# Substitutions in an antibody Fv against a phage coil-containing protein

The target is a coil-containing protein from unclassified Caudoviricetes.

Target sequence: MKRYPATVVDYPKFYYAARRGGGSDIEWIRGQLSRLDRENRAIACEIYEDKYLNLFNQGRYLEAREAANRWLIEFASEYGISKKEMEEVKVSEKTRKRIFEMIERIKSMKPRAKTILELHRESMKGKGRI

Starting Fv, with heavy chain (HC) and light chain (LC) each numbered sequentially: VH: QVQLVQSGAEVKKPGESVKVSCKASGYNFSAYAIHWVRQAPGQGLEWMGWIFPFNDNTQYNEKFKGRVTITADKSTSTAYMELSSLRSEDTAVYYCARSLPGLQYWGQGTTVTVSS VL: DIQMTQSPSSLSASVGDRVTITCKASQNVYYKLAWYQQKPGKAPKLLISSANRLQSGVPSRFSGSGSGTDFTLTISSLQPEDFATYFCQQYRSNPRTFGQGTKVEIK

All structures and changes in binding described here were predicted by computer, and none was measured experimentally.

## 1. HC F54V

The substitution HC F54V, in CDR-H2, was predicted to be advantageous. The starting Fv could not be placed reliably on the target, so the phenylalanine had no trustworthy contacts to compare. The valine lay against E46 and I47 on one of the target's helices. A short, branched side chain may fit this surface more easily than an aromatic ring. This variant became the baseline.

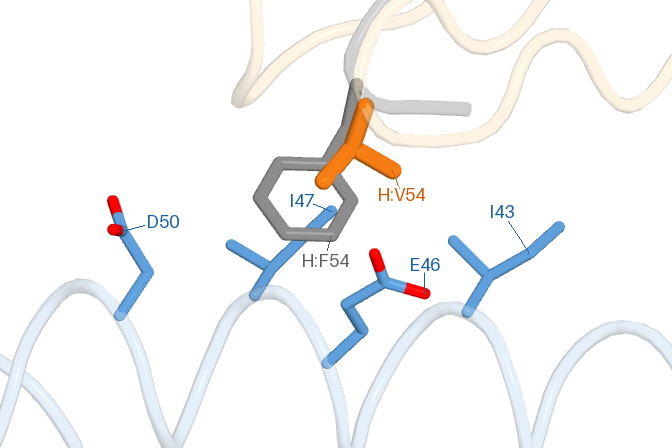
HC F54V near target I43, E46, I47 and D50, with the old side chain in gray, the new one in orange and target residues in blue. Only one of the repeated predictions is pictured each time, with dashes for its possible hydrogen bonds; the text follows the consensus of the predictions, so the two can differ.

## 2. HC A31F

With HC A31F in CDR-H1, the modelled interface improved. The alanine had contributed a backbone hydrogen bond to target W71. The phenylalanine instead rested on target I47, D50 and K51, extending the patch begun by HC V54. Its ring probably helped by covering the isoleucine and the aliphatic parts of the charged neighbours, which a methyl group could not reach. The substitution was carried forward.

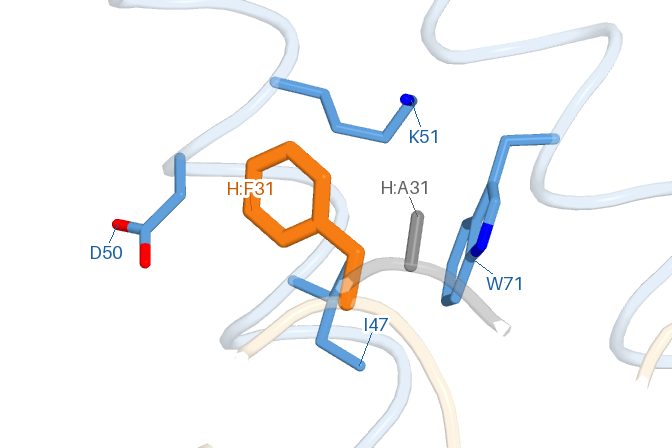
HC A31F with target I47, D50, K51 and W71.

## 3. HC F52M

HC F52M, in CDR-H2, was predicted to be severely damaging. The phenylalanine had touched target I43, F75 and Y79, bridging two helical segments. Methionine kept I43 and F75 but lost Y79, and a new contact between HC N55 and target I43 did not compensate. Methionine is hydrophobic too, so the site appears to need the breadth and rigidity of a ring against the target's own aromatics. The baseline kept HC F52.

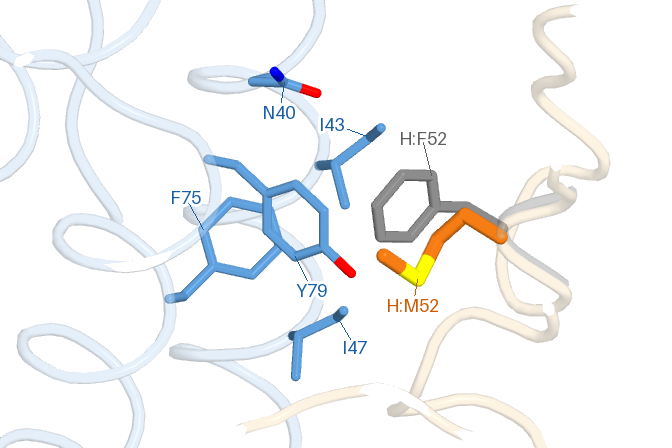
HC F52M with target N40, I43, I47, F75 and Y79.

## 4. HC S30L

HC S30L was predicted to be tolerated, with no clear gain. Serine at this CDR-H1 position only grazed target I47, and leucine did the same. Extra hydrophobic bulk presumably achieves little at the rim, where it finds nothing to bury itself against. The substitution was not kept.

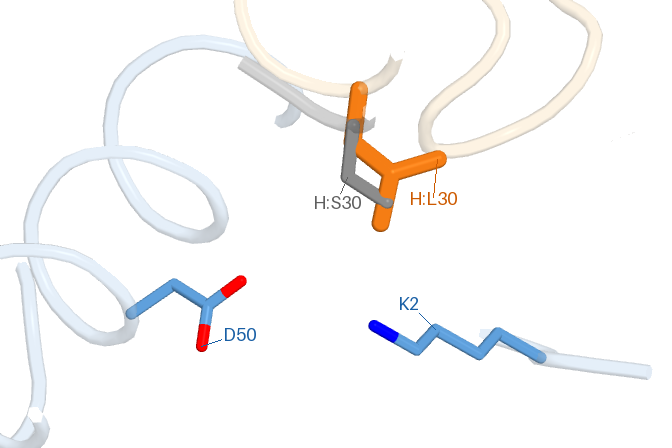
HC S30L with target K2 and D50.

## 5. HC L100M and LC Y91F

The next variant combined HC L100M in CDR-H3 with LC Y91F in CDR-L3, and the predicted effect was positive. The leucine had contacted target E74, F75 and E78; methionine retained these and also reached W71 and Y79. LC position 91 leaned on target E78 with or without its hydroxyl.

Elsewhere, HC F31 formed the backbone hydrogen bond to target W71 seen earlier with alanine, HC Y32 settled against W71, and LC R96 hydrogen-bonded to the backbone of target E78. A longer, flexible side chain following the aromatic surface is a plausible explanation, but neither substitution was tested alone. Both entered the baseline.

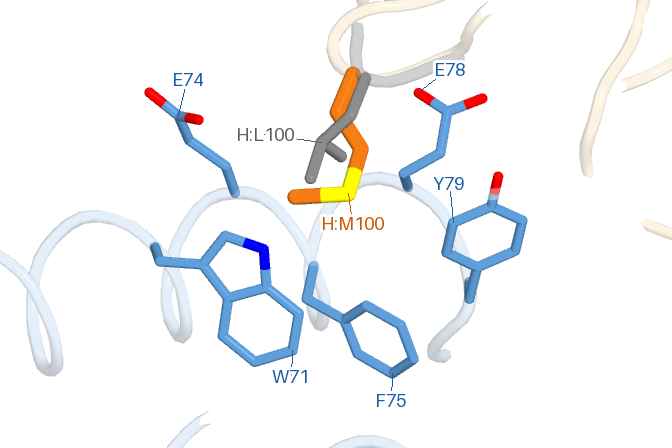
HC L100M with target W71, E74, F75, E78 and Y79.

## 6. LC Y30S

The modelled interface deteriorated with LC Y30S, in CDR-L1. The tyrosine had lain along target E85 and E88 and hydrogen-bonded to E88, whereas serine merely brushed S82 and E85. Both residues carry a hydroxyl, but tyrosine holds it at the end of a ring, which likely supplied both the reach and the surface needed on this acidic helix. LC Y30 stayed.

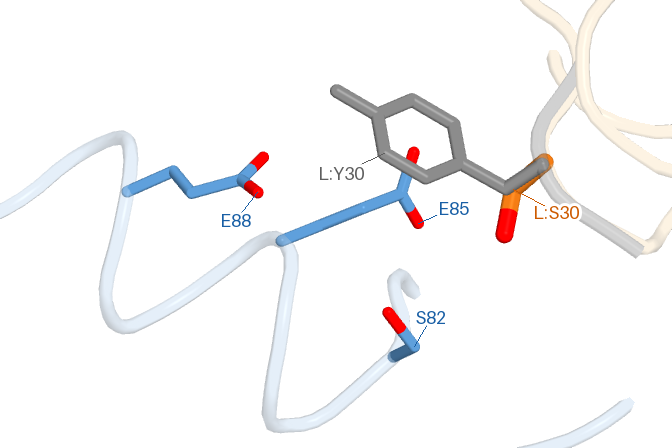
LC Y30S with target S82, E85 and E88.

## 7. HC S99E and LC R92L

Pairing HC S99E in CDR-H3 with LC R92L in CDR-L3 had a strongly negative predicted effect. The serine had hydrogen-bonded to target Y79. Glutamate kept that bond and added packing against the tyrosine, but brought a negative charge close to target E78. The leucine gave up the arginine's salt bridge with target E85 for a nonpolar contact with I81.

LC Y30 gained contacts with target I81 and V89, while the HC H35 hydrogen bond to Y79, the HC V54 contact with E46 and the HC M100 contact with W71 disappeared. Both substitutions made the binder more negative opposite target glutamates, a likely cause of the decline, although their shares could not be separated. Neither was kept.

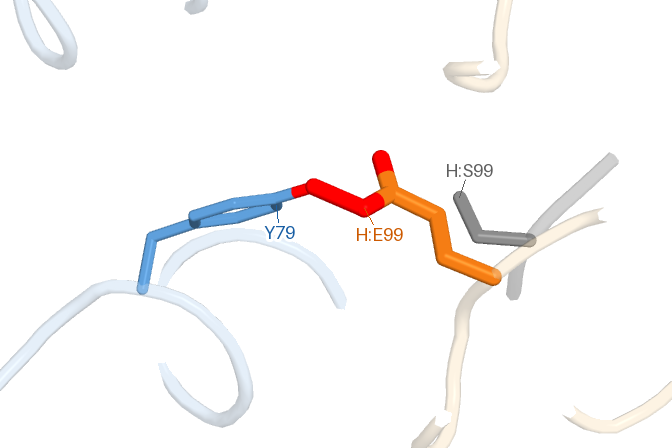
HC S99E with target Y79.

## 8. HC S30T and LC Y31E

HC S30T together with LC Y31E was predicted to be advantageous. Threonine, like the serine before it, made only glancing contact with target I47. In CDR-L1, the tyrosine had no persistent partner, but the glutamate hydrogen-bonded to S82 in a target loop. Meanwhile HC F31 lost contact with target D50, and HC V54 with I43.

The new hydrogen bond was the most visible gain, and a carboxylate is a good acceptor for a serine hydroxyl. Still, the benefit could only be assigned to the pair, and both substitutions joined the baseline.

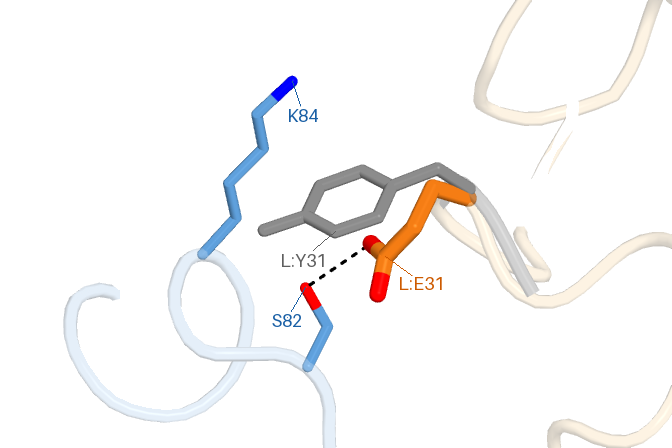
LC Y31E with target S82 and K84.

## 9. HC Y32F and HC D56V

Combining HC Y32F and HC D56V left the modelled interface about as good as the baseline. Either ring at CDR-H1 position 32 sat against target W71, suggesting that the hydroxyl mattered little. Neither aspartate nor valine at CDR-H2 position 56 engaged the target consistently. HC N57 lost its hydrogen bond to target E39 without an evident net cost. The baseline was unchanged.

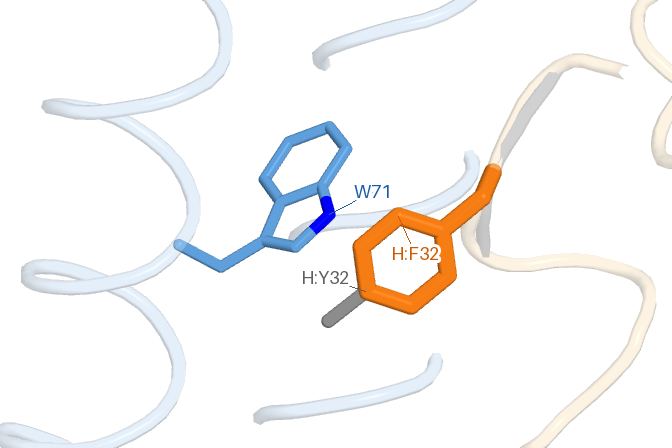
HC Y32F with target W71.

## 10. HC F31A and HC V54Y

For HC F31A with HC V54Y, the predicted effect was negative. Alanine kept the backbone hydrogen bond to target W71 and touched that residue, but gave up the phenylalanine's contacts with I47 and K51. Tyrosine preserved the valine's contacts with target E46 and I47 and added a hydrogen bond to E46.

Nearby, HC F52 gained target I47, while both it and HC W50 lost Y79. The variant undid the earlier gain at HC position 31 and restored a ring at HC position 54, so either change could have been responsible. It was set aside.

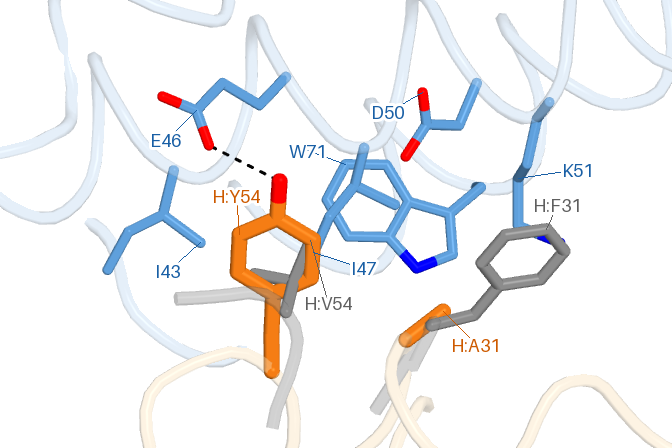
HC V54Y and HC F31A with target I43, E46, I47, D50, K51 and W71.

## 11. HC H35V and HC M100I

HC H35V and HC M100I were predicted to be tolerated together. Valine removed the CDR-H1 histidine's hydrogen bond to target Y79. Isoleucine retained the methionine's contacts with target E74, F75, E78 and Y79, but not W71. Neither lost interaction therefore seemed essential, perhaps because Y79 remained well surrounded and HC position 100 remained hydrophobic. With no gain, the pair was not adopted.

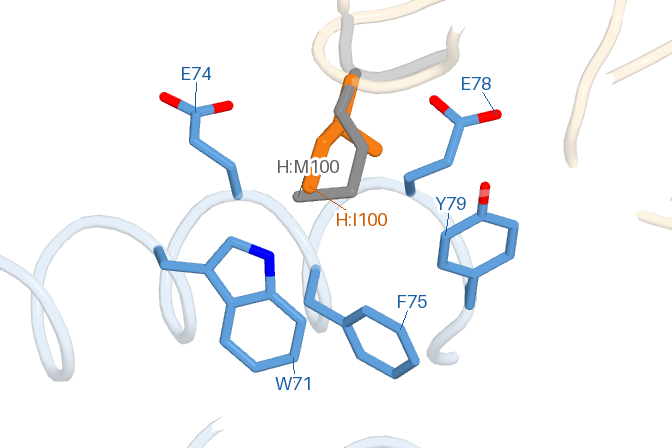
HC M100I with target W71, E74, F75, E78 and Y79.

## 12. HC N55R

The predicted effect of HC N55R, in CDR-H2, was neutral. The asparagine had only skimmed target I43 and E46, while arginine lay across A42 and I43 and formed a salt bridge with E46. These contacts looked favorable and did not explain the lack of benefit. Possibly the cost of desolvating and ordering a long, charged side chain cancelled the gain. HC N55 was retained.

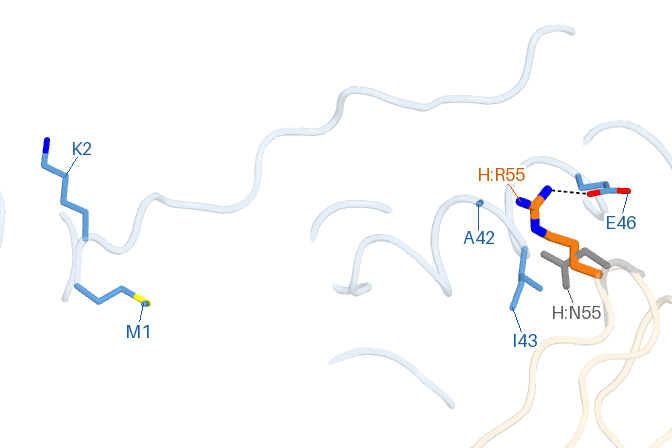
HC N55R with target M1, K2, A42, I43 and E46.

## 13. HC V54Y

On its own, HC V54Y was predicted to be damaging. The tyrosine kept the valine's contacts with target E46 and I47 and added hydrogen bonds to E46 and D50. However, HC F52 again gained target I47 and lost Y79, and HC N55 replaced HC N57 against target I43.

The bulky ring may have shifted CDR-H2 enough to spoil the aromatic packing of HC F52, outweighing the new hydrogen bonds. That reading also fits the advantage of valine over phenylalanine. HC V54Y could thus have accounted for the decline in variant 10, leaving the share of HC F31A uncertain. The baseline kept valine.

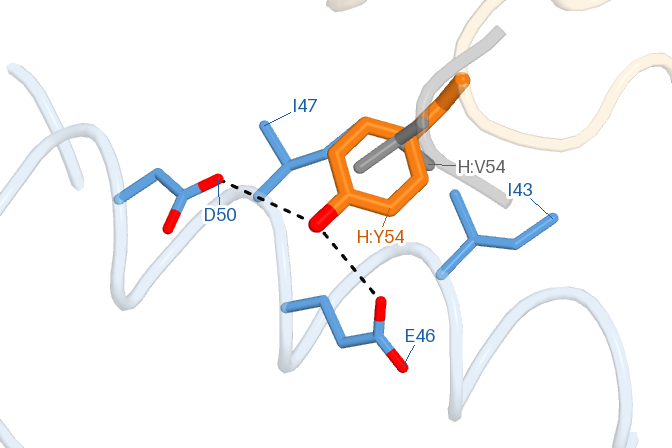
HC V54Y with target I43, E46, I47 and D50.

## 14. LC F91N

LC F91N made no appreciable difference to the modelled interface. The phenylalanine's packing against target E78 was replaced by hydrogen bonds from asparagine to that residue's side chain and backbone. LC K32 lost both a contact with target I81 and an unfavorable proximity to R35. These changes may have balanced, suggesting that E78 can be met here by either a ring or a polar amide. LC F91 remained in the baseline.

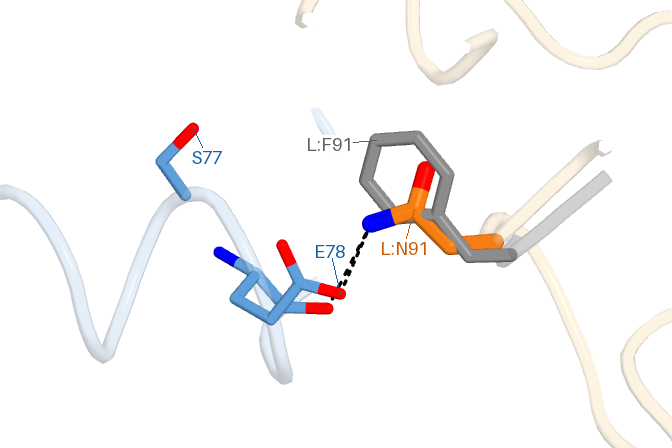
LC F91N with target S77 and E78.

## 15. HC Y32F and HC F52L

With HC Y32F and HC F52L, the modelled interface deteriorated sharply. HC position 32 stayed against target W71, but the leucine at HC position 52 reached only target I43, abandoning F75 and Y79. HC F31 regained target D50, HC N55 displaced HC N57 at I43, and LC E31 lost its hydrogen bond to S82.

HC Y32F had been tolerated in variant 9, and methionine at HC position 52 had been very costly by itself. Loss of the ring at that position was therefore the probable cause. Neither substitution was kept.

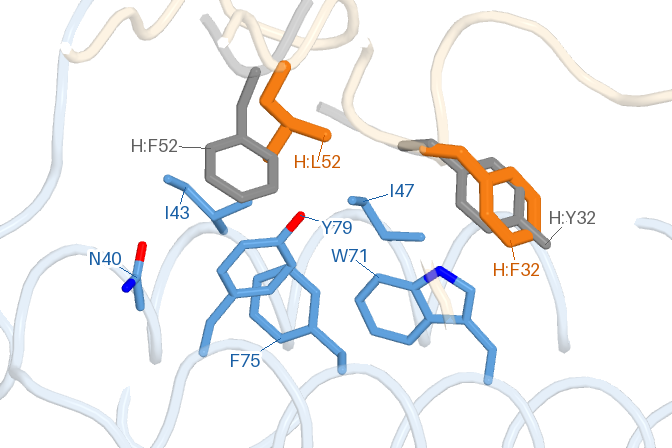
HC F52L and HC Y32F with target N40, I43, I47, W71, F75 and Y79.

## The final design and what the target favors

The best design was variant 8, carrying HC S30T, A31F, F54V and L100M with LC Y31E and Y91F. Its modelled interface was far better than that of the starting Fv and was predicted with confidence.

Final sequence: VH: QVQLVQSGAEVKKPGESVKVSCKASGYNFTFYAIHWVRQAPGQGLEWMGWIFPVNDNTQYNEKFKGRVTITADKSTSTAYMELSSLRSEDTAVYYCARSMPGLQYWGQGTTVTVSS VL: DIQMTQSPSSLSASVGDRVTITCKASQNVYEKLAWYQQKPGKAPKLLISSANRLQSGVPSRFSGSGSGTDFTLTISSLQPEDFATYFCQQFRSNPRTFGQGTKVEIK

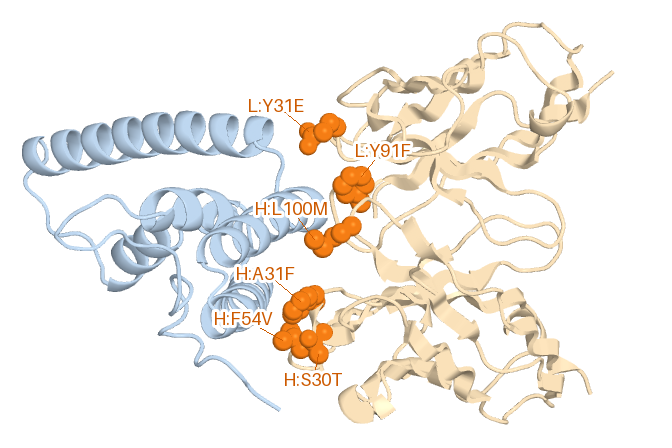
The final complex, with the target in pale blue, the binder in pale orange and side chains that differ from the start as orange spheres.

The predictions favored hydrophobic coverage of target I43, I47, W71, F75 and Y79 by side chains of the appropriate shape. The clearest preference was for phenylalanine at HC position 52, spanning target I43, F75 and Y79. Around it, they favored phenylalanine at HC 31 over target I47 and K51, a compact valine at HC 54, and methionine at HC 100, where isoleucine also appeared acceptable. An aromatic residue at HC 32 met target W71, while HC W50 and HC S99 engaged Y79.

The target's acidic stretch and adjoining loop were met by more polar chemistry. LC Y30 reached target E88, LC R92 and LC R96 formed salt bridges with E85 and E78, and LC E31 hydrogen-bonded to S82. HC positions 30, 35, 55 and 56 and LC position 91 seemed permissive for the substitutions tried.

The predictions argued against aliphatic replacements at HC 52, large rings at HC 54 and shortening LC Y30 to serine. They also disfavored adding negative charge near target E78 while removing the positive partner of E85. Extra hydrogen bonds or salt bridges did not by themselves ensure better predicted binding, and every variant that pulled HC position 52 away from target Y79 fared worse.